User: How can an antibody grip a surface where oily methionines and leucines lie among charged side chains? My target is osmotically inducible protein OsmC from Eubacteriales.

Target sequence: MNSNLTVTADLINDKVRFSGTSRDNHEVIIDSIDGDGYTPLEIFLMSLATCSGMTLALLLRRMNKEVAELKVVASGERRTTPPSYFKSIHLIFELTSKDLQASEIEETIKLMEESMCPVWNMVKNNVDISSEYRITNSSL

Starting antibody Fv: VH: EVQLVQSGAEVKKPGSSVKVSCKASGYTLEFIVDHWVRQAPGQGLEWIGEIVPNFDLTKYNQKFKDRATLTVDKSTSTAYMELSSLRSEDTAVYYCARMIIVDTETAEIVWGQGTLVTVSS VL: DIQMTQSPSSVSASVGDRVTITCKASQSVGNELAWYQQKPGKSPKLLIYKEFGLASGVPSRFSDSGSGTDFTLTISSLQPEDFATYFCQQEYKYTWTFGGGTKVEIK

The two are predicted to dock like this:
Amino acid sequence: MNSNLTVTADLINDKVRFSGTSRDNHEVIIDSIDGDGYTPLEIFLMSLATCSGMTLALLLRRMNKEVAELKVVASGERRTTPPSYFKSIHLIFELTSKDLQASEIEETIKLMEESMCPVWNMVKNNVDISSEYRITNSSL
Amino acid sequence: EVQLVQSGAEVKKPGSSVKVSCKASGYTLEFIVDHWVRQAPGQGLEWIGEIVPNFDLTKYNQKFKDRATLTVDKSTSTAYMELSSLRSEDTAVYYCARMIIVDTETAEIVWGQGTLVTVSS
Amino acid sequence: DIQMTQSPSSVSASVGDRVTITCKASQSVGNELAWYQQKPGKSPKLLIYKEFGLASGVPSRFSDSGSGTDFTLTISSLQPEDFATYFCQQEYKYTWTFGGGTKVEIK
């Protein structure tokens, strides 16, 4: 288990544009909403969407289920008073599969919420997280 | 930490059945696949099948599908492998192996100590 | 049905030697491969679960390389406790197939 992770954020202009890096070769540009990069809150939403999406893909593969497409949409609602963090986030898991049953994705989502998605578990007690899924049958 | 403890050695006659148990101890796990593998004396490892208890999924090596039955008693955290219509060539050490997936970066495979099954008349 | 062809079947080596063991799969298994060590009378011990890396407590002298069909286990500096038989195992689509094993004997 890798228990230590380090990222670096370097200011790269005279305002608020940052270069975020990890392991020397993974760069993301982060900036204000009007700038040329992702905002910090967008990076946070992407972290939750990709953590849950990667976990879902792993478990479905281990169950030998075909997943032709997987898209995760994370939508956050911020507090209207400071601090303006997300009070709620809604996740939509959109899948294309010929052999995935609803009970299987429901149980997998439950496992992610309970333990298997670290990002979800980091925030679930401070942010109201809800989810839904949509399955398209590629051969039906 | 997870430990798997298997039932003791057995001596069986041809045509009978054997049921080997595999009890897990340690921490509670979220996604588990229990595999069964055997090793005949002086030979390599041969996969019998798997069971994914939370999803009622089993898969068997075709060689064993008509004779092997894998089950799990979730209340006791005990997996079972039953092999029927025993033959002398079924003499082997039988292992349970538990695949434990914690998240996308953390997984392990833990093996029981093995159970010798001897089939002789 | 995926066959795993492992070579060599045995090797004699001295302490400090670099030992390489190869496995070839009959079709691509991506990175769904594991390496095991088995000592006489003992159950197999996971060394490397390639998708997740080096198993807990396994010395860094053990490493692997390859993907798809061709895989190599390397012991960079053989130690006396490394006398054992080594197996590769594929898990593509959750059927397990093992290589025939490589017996490492220390001179």
């Amino acid at each position: 288990m890798n228990s230590n992770l380090t990222v670096t954020a370097d200011l790269i202009n005279d305002k608020v544009r940052f270069s975020g890096t990890s392991r020397d070769n993974h760069e993301v540009i982060i900036d204000s909403i009007d700038g040329d990069g992702y905002t910090p809150l967008e990076i946070f939403l992407m972290s939750l969407a990709t953590c849950s999406g990667m976990t879902l893909a792993l478990l479905l593969r281990r169950m030998n289920k075909e997943v032709a497409e997987l898209k995760v949409v994370a939508s956050g609602e911020r507090r209207t008073t400071p601090p303006s963090y997300f009070k709620s986030i809604h996740l939509i898991f959109e899948l294309t599969s010929k052999d995935l049953q609803a009970s299987e994705i429901e149980e997998t989502i439950k496992l992610m919420e309970e333990s298997m998605c670290p990002v979800w578990n980091m925030v679930k007690n401070n942010v109201d997280i809800s989810s839904e899924y949509r399955i398209t049958n590629s051969s039906l | 930490e997870v430990q798997l403890v298997q039932s003791g050695a057995e001596v069986k006659k041809p045509g009978s059945s054997v049921k080997v148990s595999c009890k897990a101890s340690g921490y509670t796990l979220e996604f588990i696949v229990d595999h069964w593998v055997r090793q005949a004396p002086g030979q390599g490892l041969e996969w019998i099948g798997e069971i994914v208890p939370n999803f009622d999924l089993t898969k068997y090596n075709q060689k064993f599908k008509d004779r092997a039955t894998l089950t799990v008693d979730k209340s006791t955290s005990t997996a079972y492998m039953e092999l029927s219509s025993l033959r002398s060539e079924d003499t082997a050490v039988y292992y349970c192996a538990r695949m434990i997936i914690v998240d996308t970066e953390t997984a392990e495979i833990v093996w029981g100590q093995g159970t010798l099954v001897t089939v002789s008349s | 049905d995926i066959q795993m062809t492992q070579s060599p079947s045995s090797v004699s080596a001295s302490v400090g030697d670099r030992v390489t063991i190869t496995c070839k799969a009959s079709q691509s298994v991506g990175n769904e491969l594991a390496w095991y060590q088995q000592k006489p009378g003992k159950s197999p011990k996971l060394l490397i679960y390639k998708e997740f890396g080096l198993a807990s407590g396994v010395p860094s002298r053990f490493s692997d390389s390859g993907s798809g069909t061709d895989f190599t286990l390397t012991i960079s500096s053989l130690q006396p406790e490394d006398f054992a038989t080594y197996f590769c195992q594929q898990e593509y689509k959750y059927t397990w197939t093992f290589g025939g094993g490589t017996k490492v004997e220390i001179k």

Reply: It has to cover the nonpolar groups without stranding charges away from water. Every structure here is predicted, and every verdict on binding is computed from those structures rather than measured. HC and LC mark the antibody's heavy and light chains, each numbered sequentially; residues without a prefix belong to the target.

User: HC V102 grazes M116, and LC E91 forms a salt bridge with R62. Is HC V102K/LC E91D good or bad for binding?

Reply: Neither, by prediction, so the starting design remains the parent, the one we edit and compare against. HC K102 only skims S115 and M116, while LC D91 keeps the bridge, suggesting that a shorter acid suffices.

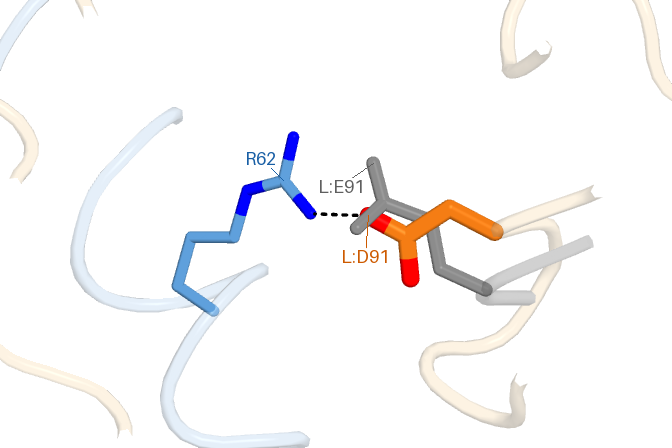
LC E91D beside R62, with the old side chain gray, the new one orange and target residues blue. Only one of the repeated predictions is pictured each time, with dashes for its possible hydrogen bonds; some don't hold up in repeat predictions, and the text doesn't count them.

User: LC Y94, in CDR-L3, rests against R61 and N64. Would LC Y94R strengthen the grip?

Reply: No, predicted binding stays roughly where it is. The arginine lies along R62, M63 and N64 and hydrogen-bonds to the backbone of the first two. The cost of desolvating its charge may offset those bonds.

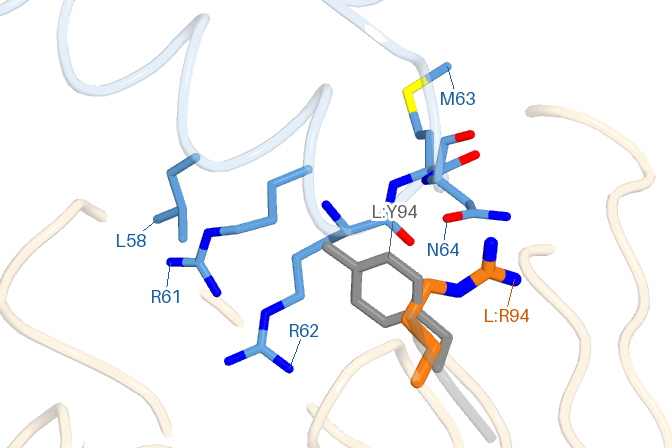
LC Y94R with target residues L58 and R61 through N64.

User: HC T104 touches M54, T55 and L58, while LC E51 pairs with R61 and R62. Would HC T104P/LC E51D lose grip?

Reply: No, the modelled grip is about the same, and the parent stays. HC P104 keeps M54 and T55, but LC D51 loses both salt bridges. New contacts, HC I101 with L58 and HC T106 with M1, may compensate.

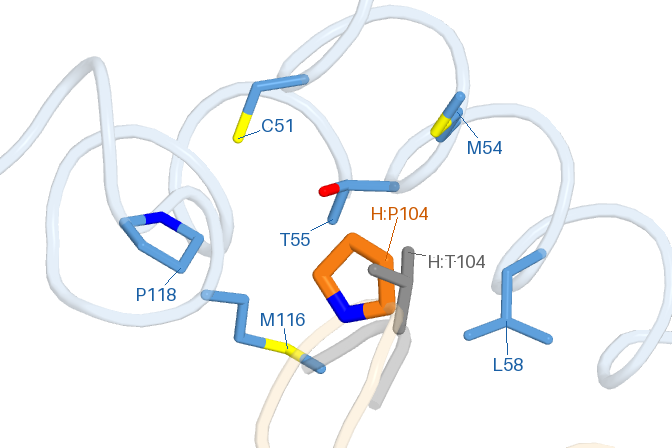
HC T104P near target residues M54, T55 and L58.

User: HC E30, in CDR-H1, hydrogen-bonds to S115, touches M116 and sits near E114. HC T104, in CDR-H3, still meets M54, T55 and L58. Does HC E30P/T104Y bind less or more avidly than the parent?

Reply: Far more avidly in the prediction, and it becomes the parent. HC P30 rests on M116, and HC Y104 reaches C51, M54 and P118. Relieving repulsion from E114 and covering nonpolar surface with a ring could both help, but their shares cannot be separated.

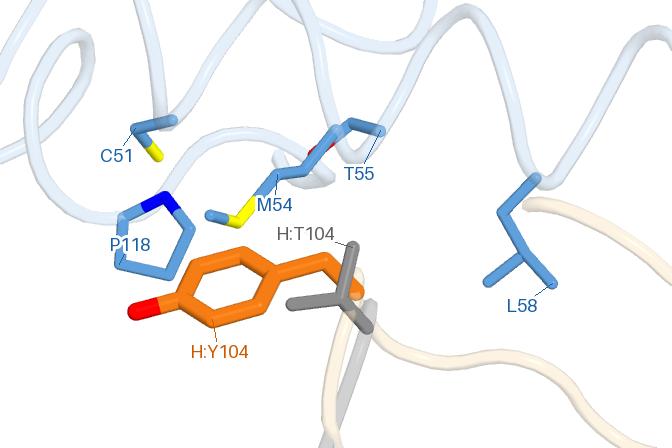
HC T104Y among target residues C51, M54, T55, L58 and P118.

User: HC M99 leans on R62. Which way does binding move with HC M99Q?

Reply: Neither way appreciably, as computed, so the methionine stays. Glutamine hydrogen-bonds to R62, apparently an even trade for the packing.

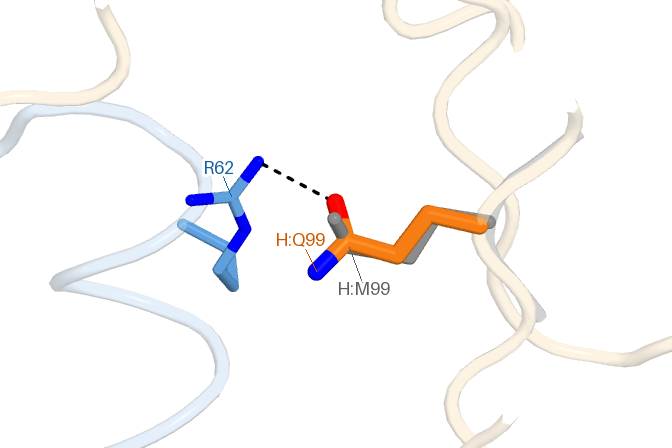
HC M99Q beside target residue R62.

User: HC L29 has no lasting target contact, and HC N54, in CDR-H2, just brushes L111. Good or bad: HC L29S/N54R?

Reply: Good for predicted binding, and both edits carry forward. HC S29 only grazes M116, whereas HC R54 lies against E107 and L111 and forms a salt bridge with E107, despite nearby K110. HC P30 and HC F55 also gain contact with L111, so fuller coverage of this helix may explain the pair's gain.

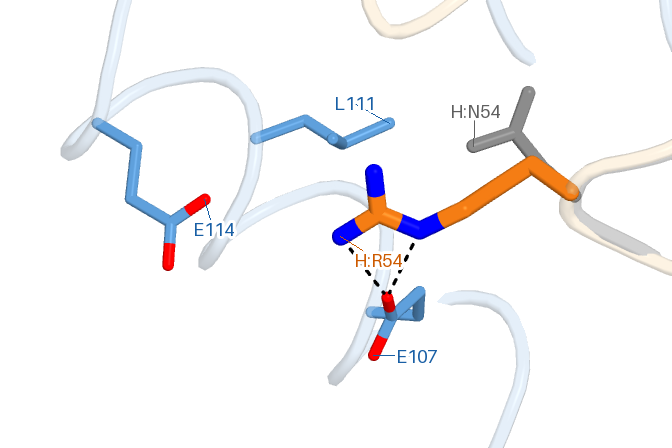
HC N54R with target residues E107, L111 and E114.

User: LC Y94 still touches R61 and N64. Would LC Y94T strengthen the hold?

Reply: Yes, it is predicted to, and this is the new parent. Threonine meets R62 and N64, and HC I101 gains L59, though HC E50 loses a hydrogen bond to N64. Arginine here also reaches R62 and N64 without benefit, so threonine's compactness may be what lets the surfaces settle together.

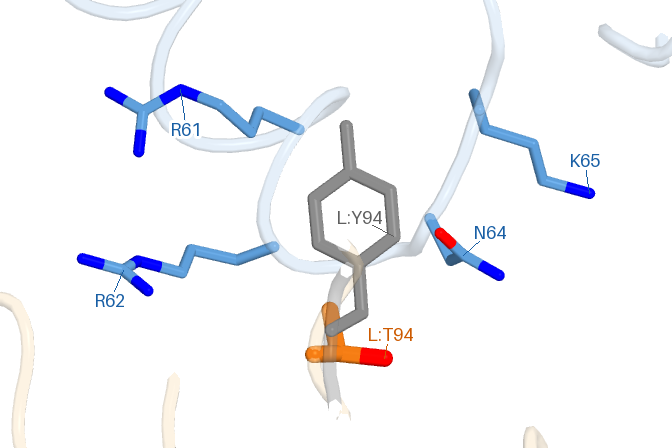
LC Y94T with target residues R61, R62, N64 and K65.

User: HC D103 sits against P118, and LC F52 against L58. Would HC D103N/LC F52Y loosen the grip?

Reply: Yes, the modelled grip loosens, so neither edit is kept. HC N103 retains P118, but LC Y52 only skims L58 and R62. HC I101 also loses L59, and HC T106 loses M1. Either the missing charge or the added hydroxyl might disturb the fit.

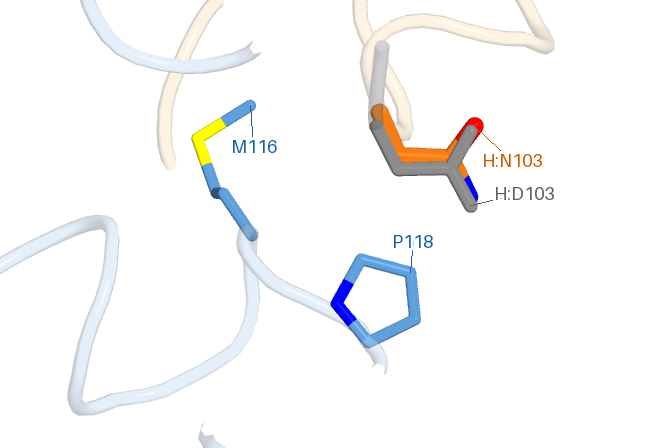
HC D103N near target residues M116 and P118.

User: HC I101 contacts L59, R62 and M116, and LC E32 bridges to R61 and R62. Is HC I101W/LC E32D less or more avid than the parent?

Reply: Far less avid, by prediction. HC W101 meets L58 and R62, LC D32 loses both bridges, and HC P30, HC M99 and LC F52 lose packing. The tryptophan may be too bulky, the aspartate too short, or both.

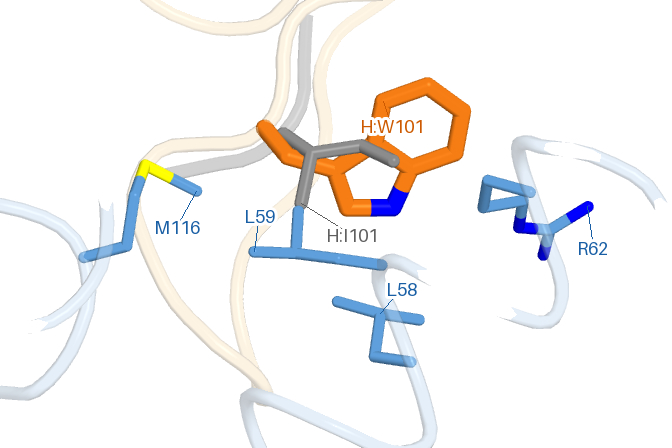
HC I101W among target residues L58, L59, R62 and M116.

User: HC E50 lightly touches R62, and HC T106 lies against M1. In which direction does HC E50R/T106V take binding?

Reply: Sharply downward in the prediction. HC R50 brushes M63 and N64, and HC V106 keeps M1, so the contacts do not explain the drop. Turning an acid into a base near R62 is one possible cause.

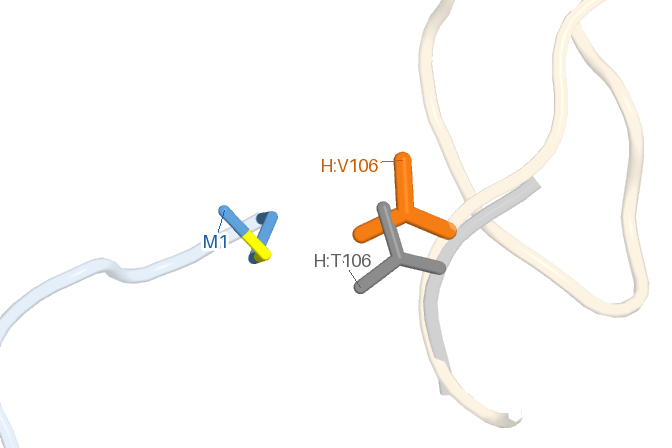
HC T106V beside target residue M1.

User: HC P30 covers L111 and M116, while HC F55 spans M63, E104, E107 and L111. Is HC P30E/F55W good or bad?

Reply: Bad for computed binding. HC E30 lacks the M116 contact, and HC W55 lacks L111. Thinner nonpolar coverage plausibly accounts for the loss.

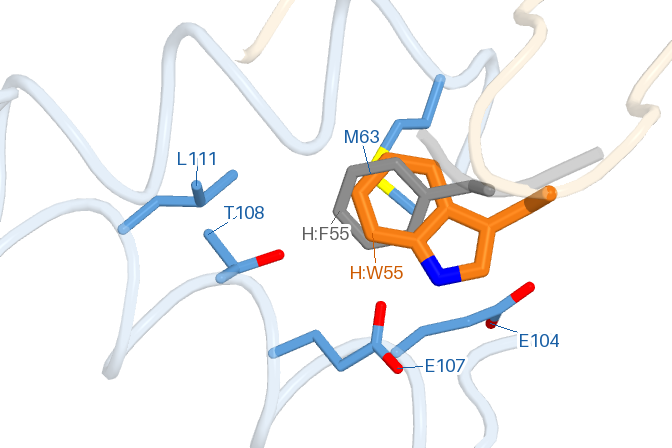
HC F55W with target residues M63, E104, E107, T108 and L111.

User: In the parent, HC R54 lies against E107 and L111, bridging to E107 and E114. Would HC R54H strengthen binding?

Reply: No, predicted binding hardly moves, and the arginine stays. Histidine keeps the packing and hydrogen-bonds to E107. The salt bridges seem dispensable, perhaps because arginine also suffers repulsion from K110.

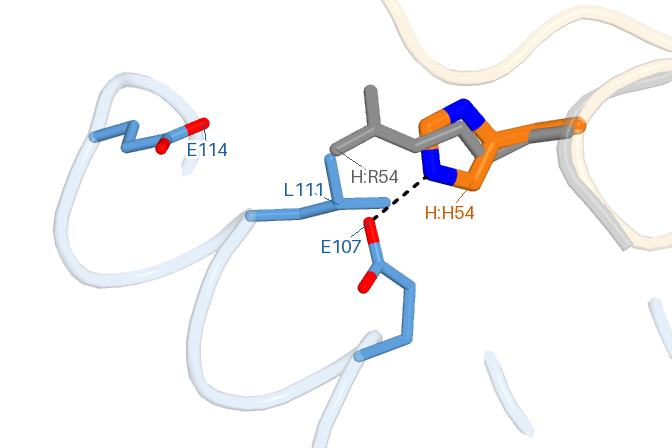
HC R54H with target residues E107, L111 and E114.

User: HC P30 meets L111 and M116, and HC Y104 meets C51, M54 and P118. Would HC P30G/Y104P lose grip?

Reply: Yes, a looser grip is expected. HC G30 makes only glancing contacts, HC P104 touches M54 and T55 but misses C51 and P118, and HC I101 loses L59. The smaller residues probably leave nonpolar surface uncovered.

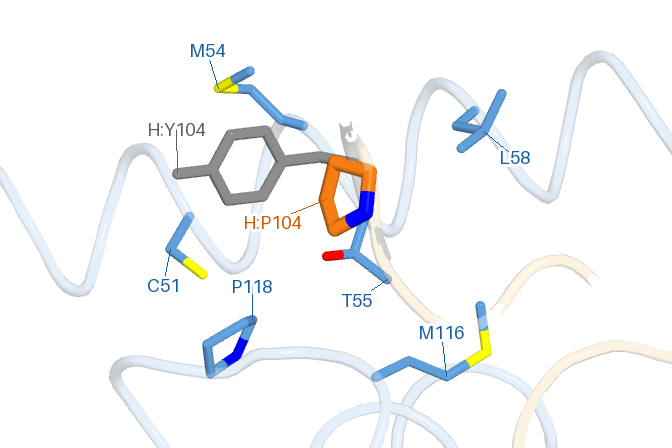
HC Y104P near target residues C51, M54, T55 and P118.

User: HC F31 sits among L59, R62, M63 and M116. Does HC F31R bind less or more avidly than the parent?

Reply: Less avidly, as modelled. Arginine finds no stable contact. HC I32 and HC V52 pick up M63 as HC L57 loses it, HC F55 trades L111 for K65, and LC E32 loses its bridge to R61. A mostly oily hollow bordered by R62 probably disfavors a positive charge.

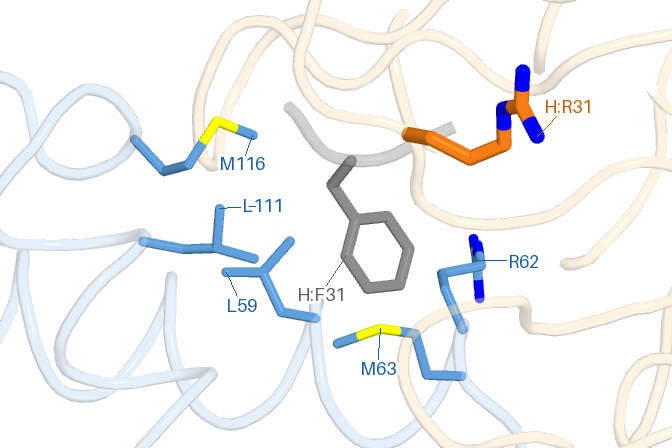
HC F31R with target residues L59, R62, M63, L111 and M116.

User: HC S29 grazes M116, and HC D103 rests on P118. Which way does HC S29W/D103F shift binding?

Reply: Steeply downward, by prediction. HC W29 makes no lasting contact, while HC F103 touches M1 and P118. HC P30 swaps L111 for S115, and LC F52 loses L58, suggesting that the added bulk displaces other contacts.

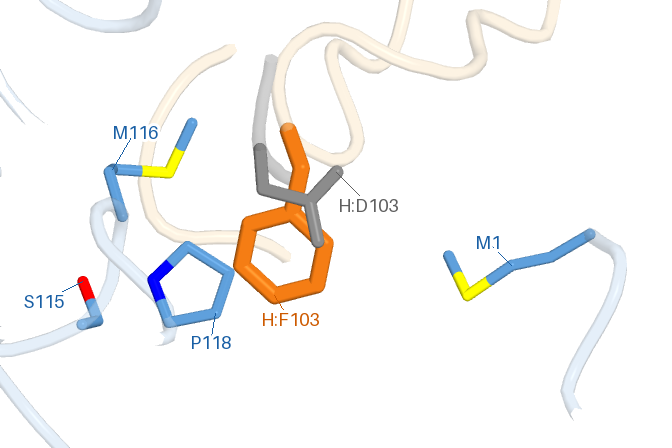
HC D103F with target residues M1, S115, M116 and P118.

User: HC P30 touches L111 and M116, and HC F55 touches M63, E104, E107 and L111. Would HC P30Y/F55I strengthen the grip?

Reply: No, the predicted grip is far weaker. HC Y30 rests on S115 instead, and HC I55 keeps only M63 and E107. Both positions let go of L111, which may contribute to the fall.

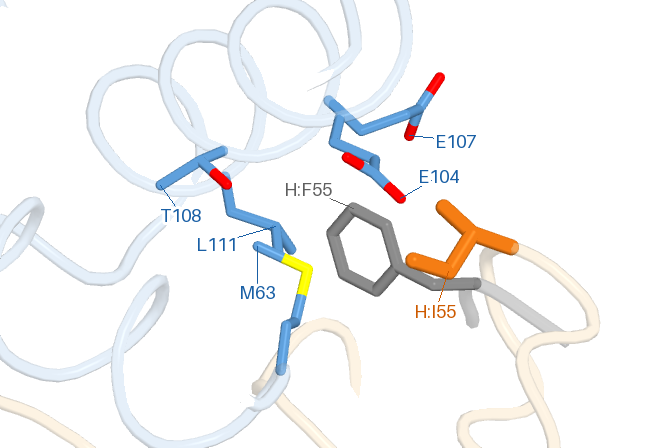
HC F55I with target residues M63, E104, E107, T108 and L111.

User: Which variant ranks best overall?

Reply: The one carrying HC L29S/E30P/N54R/T104Y and LC Y94T, which is predicted to bind far better than the start, with a confidently modelled interface.

Its sequence: VH: EVQLVQSGAEVKKPGSSVKVSCKASGYTSPFIVDHWVRQAPGQGLEWIGEIVPRFDLTKYNQKFKDRATLTVDKSTSTAYMELSSLRSEDTAVYYCARMIIVDYETAEIVWGQGTLVTVSS VL: DIQMTQSPSSVSASVGDRVTITCKASQSVGNELAWYQQKPGKSPKLLIYKEFGLASGVPSRFSDSGSGTDFTLTISSLQPEDFATYFCQQEYKTTWTFGGGTKVEIK

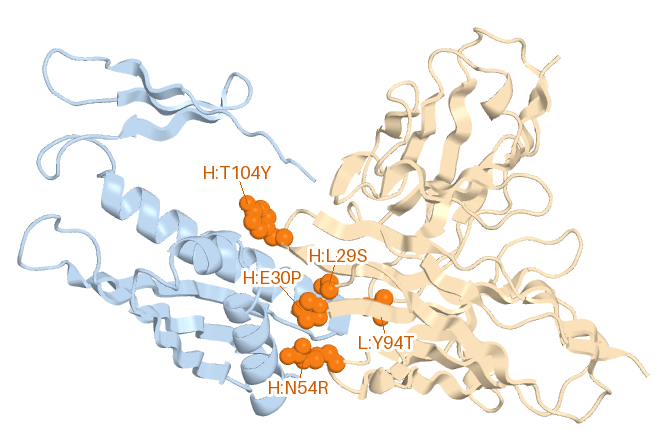
The whole complex, with the target pale blue, the binder pale orange and side chains that differ from the start as orange spheres.

User: What does this target want from a binder?

Reply: The predictions favor well-fitted nonpolar side chains from the heavy chain: HC F31 and HC I101 around L59 and M116, HC P30 and HC F55 over L111, and HC Y104 across C51, M54 and P118. Of these, only HC F31 is examined alone; the others rest on paired edits.

The acids LC E32, LC E51 and LC E91 meet the R61 and R62 patch, though variants shortening either of the last two hold level. Compact threonine is favored at LC 94, while arginine and histidine serve about equally at HC 54.

The predictions disfavor arginine at HC 31. With the caution that paired edits require, they also argue against acid at HC 30, positive charge at HC 50, shortening LC E32, resizing HC F55, shrinking HC Y104, and large aromatics at HC 29, 30, 101 or 103.